User: How does a binder grip a site where greasy and aromatic side chains lie among charged ones? The target is the ribosomal silencing factor RsfS from a Lentisphaerota bacterium, and the binder is a nanobody.

Target: MRLWNPRRFAAGNPAGRKGATIKPAVLLKKMRAALADRKAEDMLAFDVRRVSDITDYVLLASAGSTPHLRALTEEMERVLEEQGVRQYRISGEPSTGWVVVDCLDVVAHLMLEDKRKYYALEELWERAPRVR

Starting nanobody: QVQLVESGGGLVQAGGSLRLSCAASGFTSDNLFTAWYRQAPGKEREWVAAISKRRGTTRYADSVKGRFTISRDNAKNTVYLQMNSLKPEDTAVYYCNVLEFKLRGPPDEYWGQGTQVTVSA

The two are predicted to dock like this:
Amino acid sequence: MRLWNPRRFAAGNPAGRKGATIKPAVLLKKMRAALADRKAEDMLAFDVRRVSDITDYVLLASAGSTPHLRALTEEMERVLEEQGVRQYRISGEPSTGWVVVDCLDVVAHLMLEDKRKYYALEELWERAPRVR
Amino acid sequence: QVQLVESGGGLVQAGGSLRLSCAASGFTSDNLFTAWYRQAPGKEREWVAAISKRRGTTRYADSVKGRFTISRDNAKNTVYLQMNSLKPEDTAVYYCNVLEFKLRGPPDEYWGQGTQVTVSA
Repeated sequence: MRLWNPRRFAAGNPAGRKGATIKPAVLLKKMRAALADRKAEDMLAFDVRRVSDITDYVLLASAGSTPHLRALTEEMERVLEEQGVRQYRISGEPSTGWVVVDCLDVVAHLMLEDKRKYYALEELWERAPRVR
Repeated sequence: QVQLVESGGGLVQAGGSLRLSCAASGFTSDNLFTAWYRQAPGKEREWVAAISKRRGTTRYADSVKGRFTISRDNAKNTVYLQMNSLKPEDTAVYYCNVLEFKLRGPPDEYWGQGTQVTVSA
């Protein structure tokens, strides 16, 4: 089993959770705080509830290196497990420079800075309100 | 089925012009990022130019700035590379590269089959 295997809804987490649901805005704040503590850069969060039917928030963050991106990814796994989030999926690989943490109502894109700048990913949500 | 079809390559004398086309079909998303790459014999593939779909922001390699222009026709789902003031060192196979953004996962990346550009001295 790989540490960030995207086929896994967190190892040992059964499908179909009941009763232990963190509010998406609270989860977003905890994820942002954890990324900031790990020195993620260029963090942006978008409230997409008025422009998307399939998620509430999008979070973007940049890493300065592949090891840094790996550390950010592992920190997201740790935070999600700590908060009791059982339905999440991590896809992509730090070695590719683009990792997605899909928590259903919050979706985070973690990227190497070069890829973030090259693709200008924030342009996709420029019409959505920023979360302060 | 996703398809990228490059066209417009050929033989041209130095100082001449060519326009390459990359026609895209079969994508499930409108959020595409398109780039041109080229590969000369015995060399690594190198980036040439890119255009974003949403803003149409363009970027160029230093070696082609001022000579090449990338553009998009949304009605035809086609990206163009206008190549002016061509030099023998521009001789290469030119490849269209498309990155299809996805919300819940990393993007998919696609390559065309390439079109040959030959610039004679």

Reply: It has to cover the nonpolar surface without burying charges unpaired. Here the binder's CDR3 lies across target strand residues, including Trp98 and Val100, while CDR1, CDR2 and the framework meet helical residues from Lys117 to Leu124. Numbering is sequential along each chain. The structures and all effects on binding are computed, not measured.

User: Binder Arg55 in CDR2 touches target Glu123 and forms a salt bridge with Glu126, while Gly105 in CDR3 grazes target Ser91, Val100 and His109. Do Arg55Gly and Gly105Ser reduce the hold?

Reply: No, the predicted hold becomes firmer, and both mutations carry forward. Gly55 gives up the salt bridge and Ser105 still only grazes, but binder Leu103 gains target Val107. The loops may settle better, though neither mutation can be credited alone.

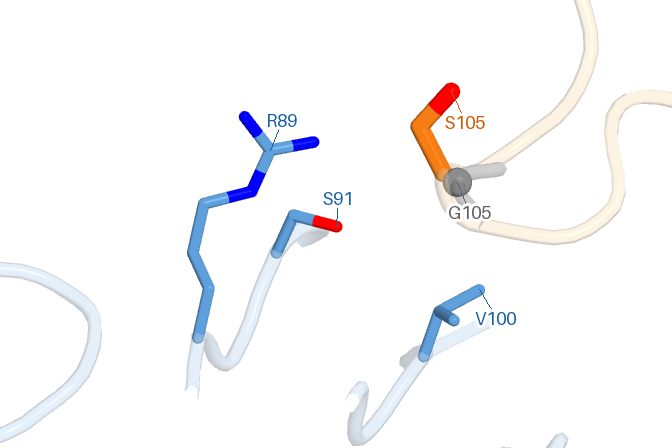
Gly105Ser near target Arg89, Ser91 and Val100, with the old side chain gray, the new one orange and the target blue. In every panel, a dashed line is a polar contact in that particular model; the text counts only contacts that most of the models share.

User: Binder Arg54 now contacts target Glu123 and Glu126. Arg104 pairs with target Asp102 and hydrogen-bonds to the backbone of Ile54 and Leu104. Say we engineered Arg54Leu and Arg104Thr: gain, loss or no real change?

Reply: No real predicted change, so neither is kept. Leu54 skims target Glu123, and Thr104 rests against Asp102. Both salt bridges vanish, suggesting that these pairs barely repay the cost of shedding water.

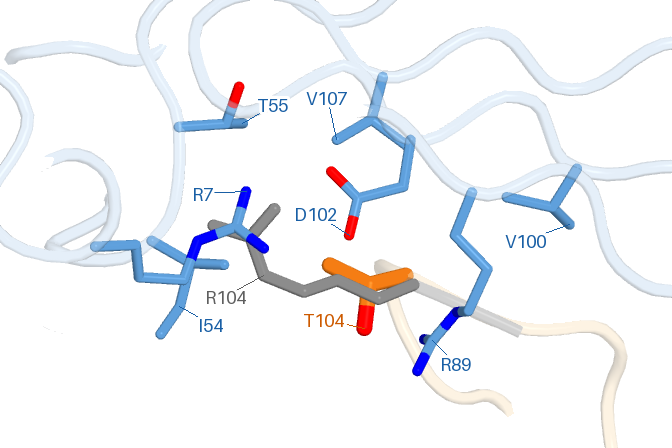
Arg104Thr with target Ile54, Thr55, Asp102 and Val107.

User: I'm considering the Lys53Arg, Ser105Tyr mutant. Binder Lys53 lies against target Leu124, and Ser105 makes only glancing contacts. Is it better or worse than the best design so far?

Reply: Neither; predicted binding is about the same, and the mutant is set aside. Arg53 finds no steady partner, while Tyr105 reaches target Arg89. The changes may be minor or may cancel.

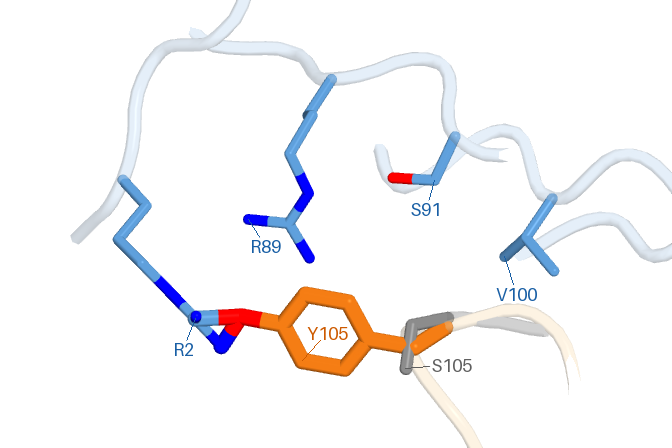
Ser105Tyr near target Arg89, Ser91 and Val100.

User: In CDR3, Lys102 and Ser105 both brush target His109. Do Lys102Arg and Ser105Pro weaken the grip?

Reply: Yes, the predicted grip is far weaker. The binder has no reliable placement, so its contacts cannot be read. Proline restricts the backbone and might distort the loop, but that is a guess.

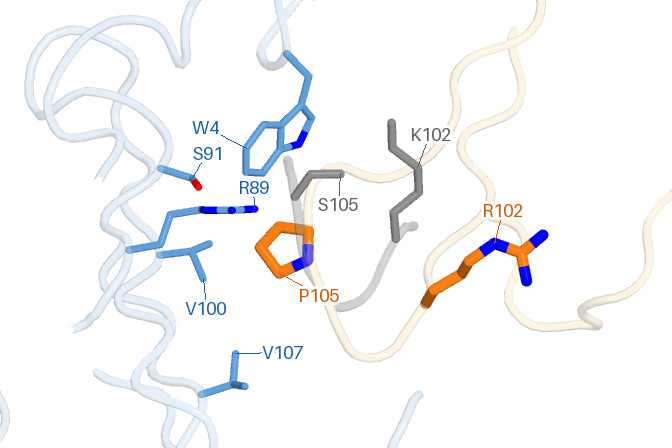
Ser105Pro and Lys102Arg with target Ser91, Val100 and Val107.

User: Phe33 in CDR1 sits against target Tyr118 and Tyr119, and Pro106 in CDR3 covers target Ser91, Gly92 and Val100. What happens with Phe33Tyr and Pro106Gly?

Reply: A large predicted loss. Tyr33 trades target Tyr118 for Leu121, Gly106 scarcely reaches the strands, and binder Ser52 loses its hydrogen bond to target Glu123. The added hydroxyl may fit poorly, and glycine probably loosens a loop that proline braced.

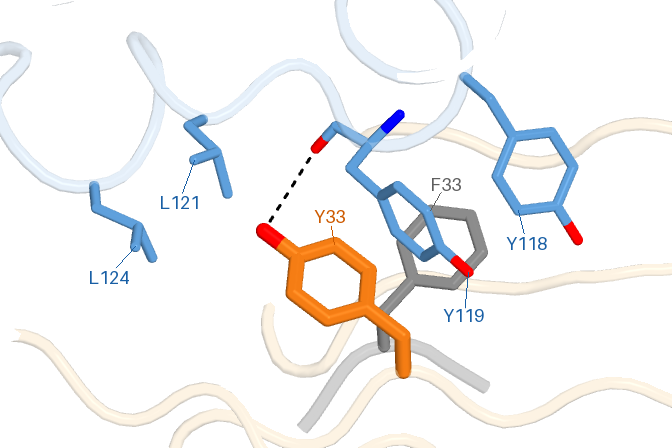
Phe33Tyr among target Tyr118, Tyr119, Leu121 and Leu124.

User: Binder Gly56 skims target Glu123, while Phe101 nestles among target Trp98, His109, Leu121, Leu124 and Trp125. Would a Gly56Ala, Phe101Glu mutant bind better or worse?

Reply: Worse; predicted binding drops. Ala56 changes little, but Glu101 keeps only the two target leucines. A carboxylate in this largely nonpolar pocket is the likelier cause.

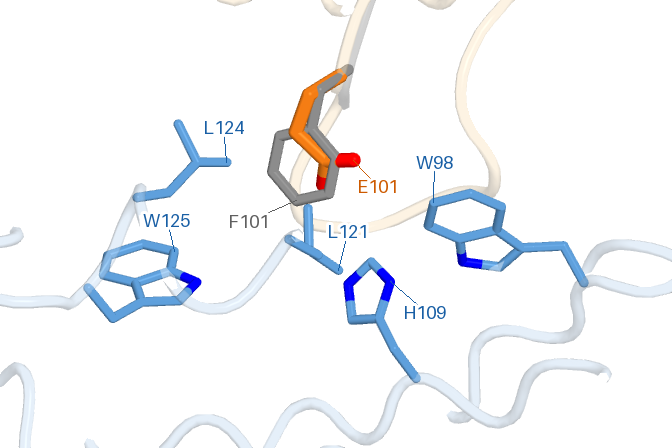
Phe101Glu with target Trp98, His109, Leu121, Leu124 and Trp125.

User: Binder Leu103 touches target Ile54, Thr55 and Val107, and its backbone hydrogen-bonds to His109. Pro106 caps target Ser91, Gly92 and Val100. Do Leu103Asp and Pro106Lys reduce the hold?

Reply: Yes, the modelled hold is reduced. Asp103 keeps only target Ile54, and Lys106 gains a backbone hydrogen bond to target Ser91 but leaves Val100. Charged residues seem poor substitutes on this greasy stretch.

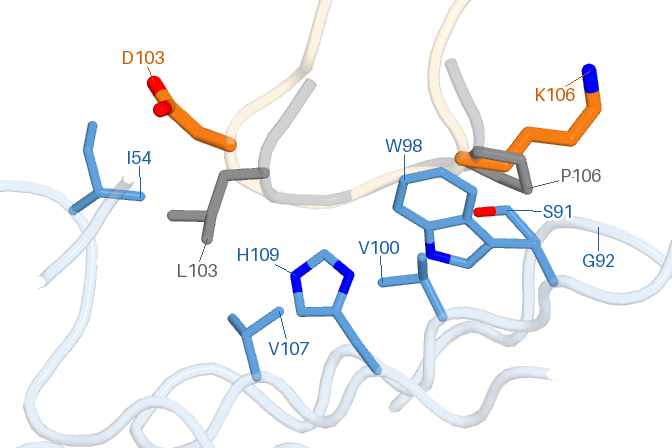
Leu103Asp and Pro106Lys near target Ile54, Ser91, Val100 and Val107.

User: Say we made Arg54Lys and Leu99Ile. Binder Arg54 engages target Glu123 and Glu126, and Leu99 in CDR3 spans target Trp98 and Tyr119. Gain or loss?

Reply: No real change is predicted, so the best design so far stands. Lys54 keeps the salt bridge to target Glu126, and Ile99 keeps Tyr119 but loses Trp98. Preserving charge and hydrophobicity apparently suffices here.

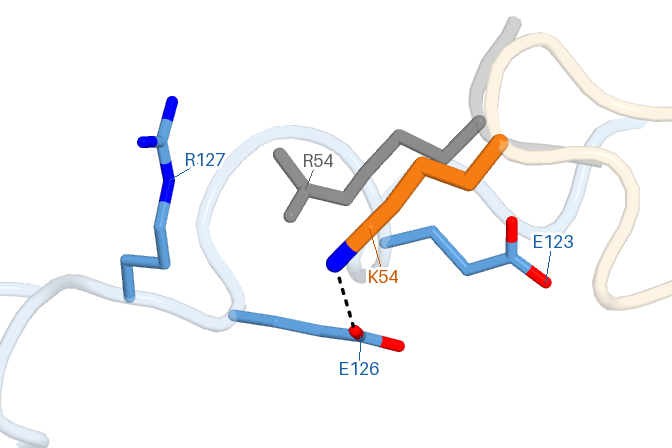
Arg54Lys beside target Glu123, Glu126 and Arg127.

User: Binder Phe101 fills the pocket by target Trp98, and Ser105 lightly meets the strands. How would a Phe101Leu, Ser105His mutant compare?

Reply: It is expected to bind worse. His105 touches as lightly as serine, while Leu101 retains only target Trp98 and Leu124. Leucine is nonpolar but probably too small to replace the ring.

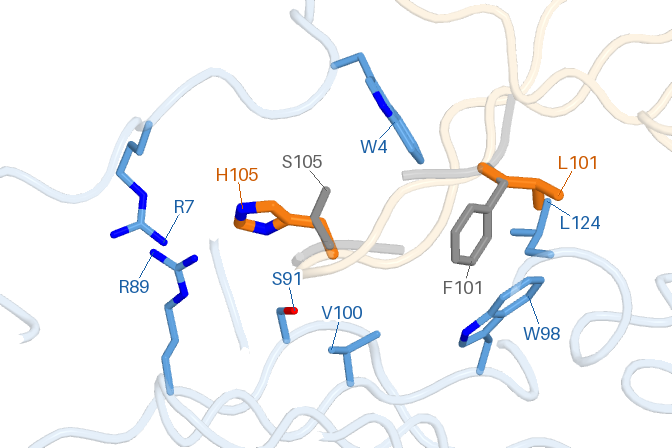
Phe101Leu and Ser105His with target Ser91, Trp98, Val100 and Leu124.

User: Binder Arg104 has its salt bridge to target Asp102, and Ser105 sits near target Val100. Do Arg104Phe and Ser105Gly loosen the hold?

Reply: Yes, the predicted hold weakens. Phe104 touches target Arg8, Ile54, Thr55, Asp102 and Val107, yet makes none of arginine's polar bonds. Threonine was tolerated without them, so a bulky ring against the aspartate, or the return of flexible Gly105, may explain more.

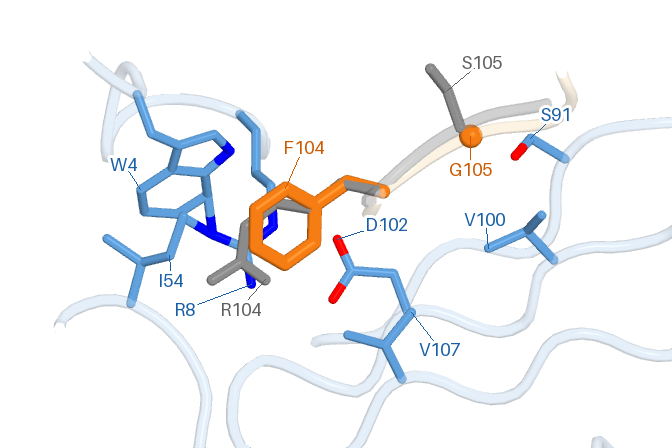
Arg104Phe and Ser105Gly near target Arg8, Ile54, Asp102 and Val107.

User: Binder Gly56 lies beside target Glu123, and Pro107 rests on target Trp98. Suppose we introduced Gly56Leu and Pro107Val: which way does binding go?

Reply: Toward a large predicted loss. Leu56 presses on target Glu123 and Val107 still meets target Trp98, but binder Leu99 loses that tryptophan. Glycine and proline may be shaping their loops in ways these replacements cannot.

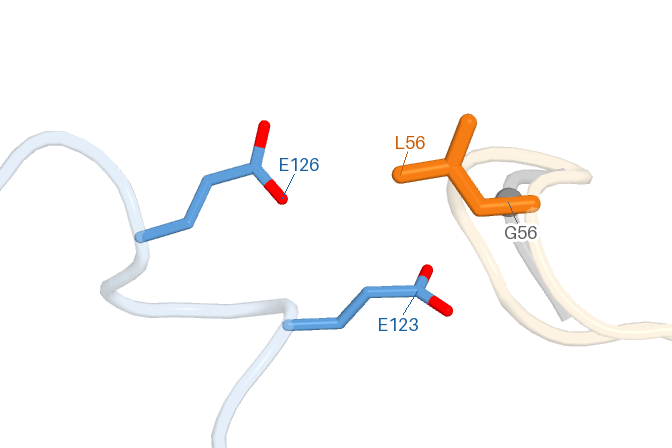
Gly56Leu beside target Glu123 and Glu126.

User: Asn31 in CDR1 just reaches target Leu124, and Lys53 in CDR2 lies against it. Is an Asn31Asp, Lys53Ile mutant better or worse?

Reply: Better; predicted binding improves, and this becomes the best design so far. Asp31 remains peripheral, Ile53 sits on target Leu124, and binder Arg54 now joins it there. Isoleucine plausibly suits a leucine neighbor better than a charged side chain does, though Asp31 may contribute.

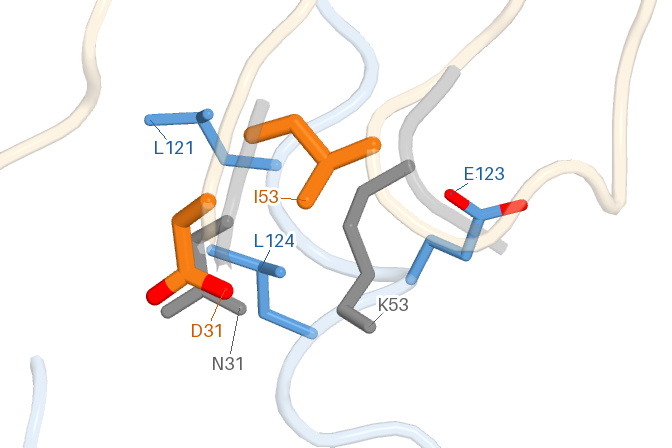
Lys53Ile and Asn31Asp near target Leu121, Glu123 and Leu124.

User: Binder Leu99 and Phe101 both contact target Trp98, with Leu99 also on Tyr119 and Phe101 in its pocket. Do Leu99Lys and Phe101Leu reduce the hold?

Reply: Yes, the computed hold falls sharply. Lys99 hydrogen-bonds to target Tyr119, Leu101 keeps only Leu124, and both leave Trp98. Placing a charge among aromatics probably compounds the loss of the ring.

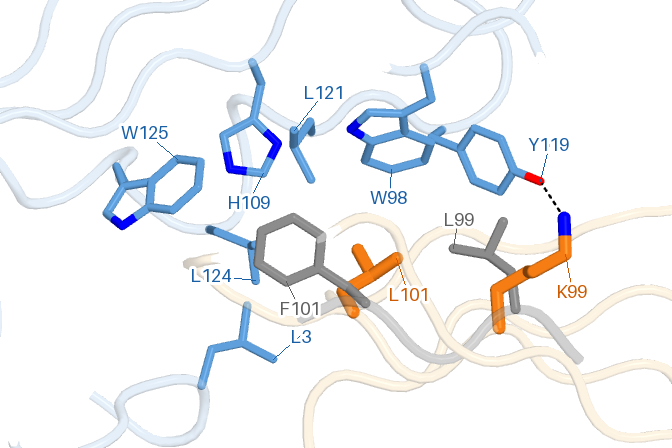
Phe101Leu and Leu99Lys with target Trp98, Tyr119, Leu121 and Leu124.

User: Say we engineered Gly55Ala and Leu99Met, where binder Gly55 brushes target Glu123 and Leu99 spans target Trp98 and Tyr119. Gain or loss?

Reply: A predicted loss. Both new residues keep those contacts, but binder Phe33, Trp47 and Ala50 lose their packing or hydrogen bonding with target Tyr118. The binder seems to shift, and the contacts do not show which mutation moves it.

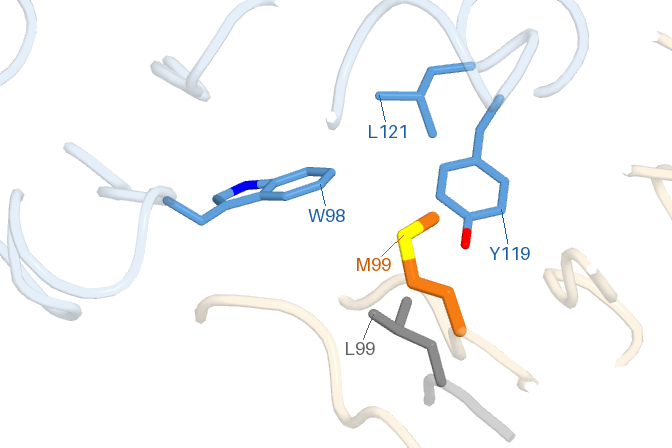
Leu99Met with target Trp98, Tyr119 and Leu121.

User: Binder Ile53 rests on target Leu124, and Lys102 grazes target His109. Would an Ile53Lys, Lys102Arg mutant bind better or worse?

Reply: Worse, by prediction. Lys53 only skims target Glu123 and Leu124, Arg102 still grazes His109, and binder Phe33 and Trp47 loosen from target Tyr118. This fits a preference for isoleucine at 53, although Arg102 could share the blame.

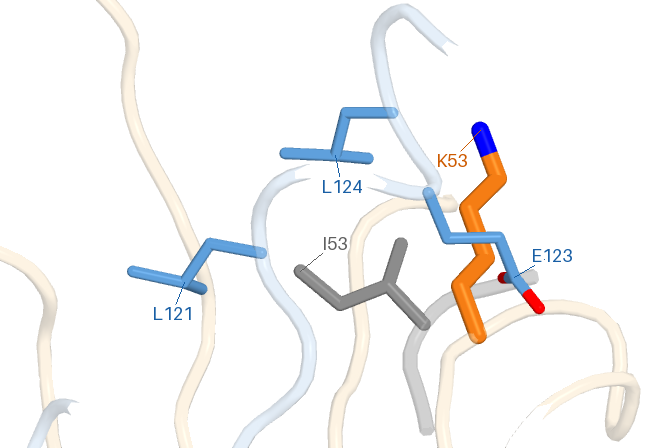
Ile53Lys near target Leu121, Glu123 and Leu124.

User: Which design comes out best overall?

Reply: The one carrying Asn31Asp, Lys53Ile, Arg55Gly and Gly105Ser. It is predicted to bind far better than the start, with a confidently modelled interface.

Final nanobody: QVQLVESGGGLVQAGGSLRLSCAASGFTSDDLFTAWYRQAPGKEREWVAAISIRGGTTRYADSVKGRFTISRDNAKNTVYLQMNSLKPEDTAVYYCNVLEFKLRSPPDEYWGQGTQVTVSA

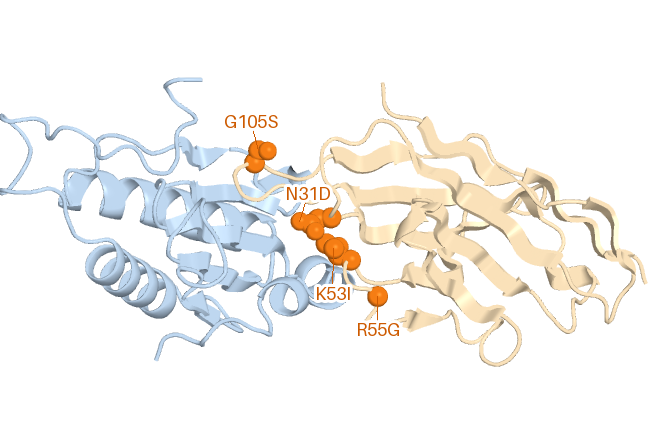
The final complex, with the target pale blue, the binder pale orange and side chains that differ from the start as orange spheres.

User: What does this target want from a binder?

Reply: The predictions favor nonpolar coverage supported by well-shaped loops, though paired mutations make each assignment an inference. Binder position 101 needs a ring like phenylalanine for the pocket of target Trp98, Leu121, Leu124 and Trp125. Leucine or isoleucine suits 99, leucine suits 103, and isoleucine suits 53. Binder Phe33, Trp47 and Ala50 should stay against target Tyr118.

They also favor keeping the binder's Pro106, Pro107, Gly55 and Gly56. Position 105 is more permissive, accepting serine or tyrosine, and the salt bridges from 54 and 104 appear dispensable. Avoid charges at 99, 101, 103 and 106 or a smaller side chain at 101, and be wary of tyrosine at 33, arginine at 102, phenylalanine at 104 and proline at 105.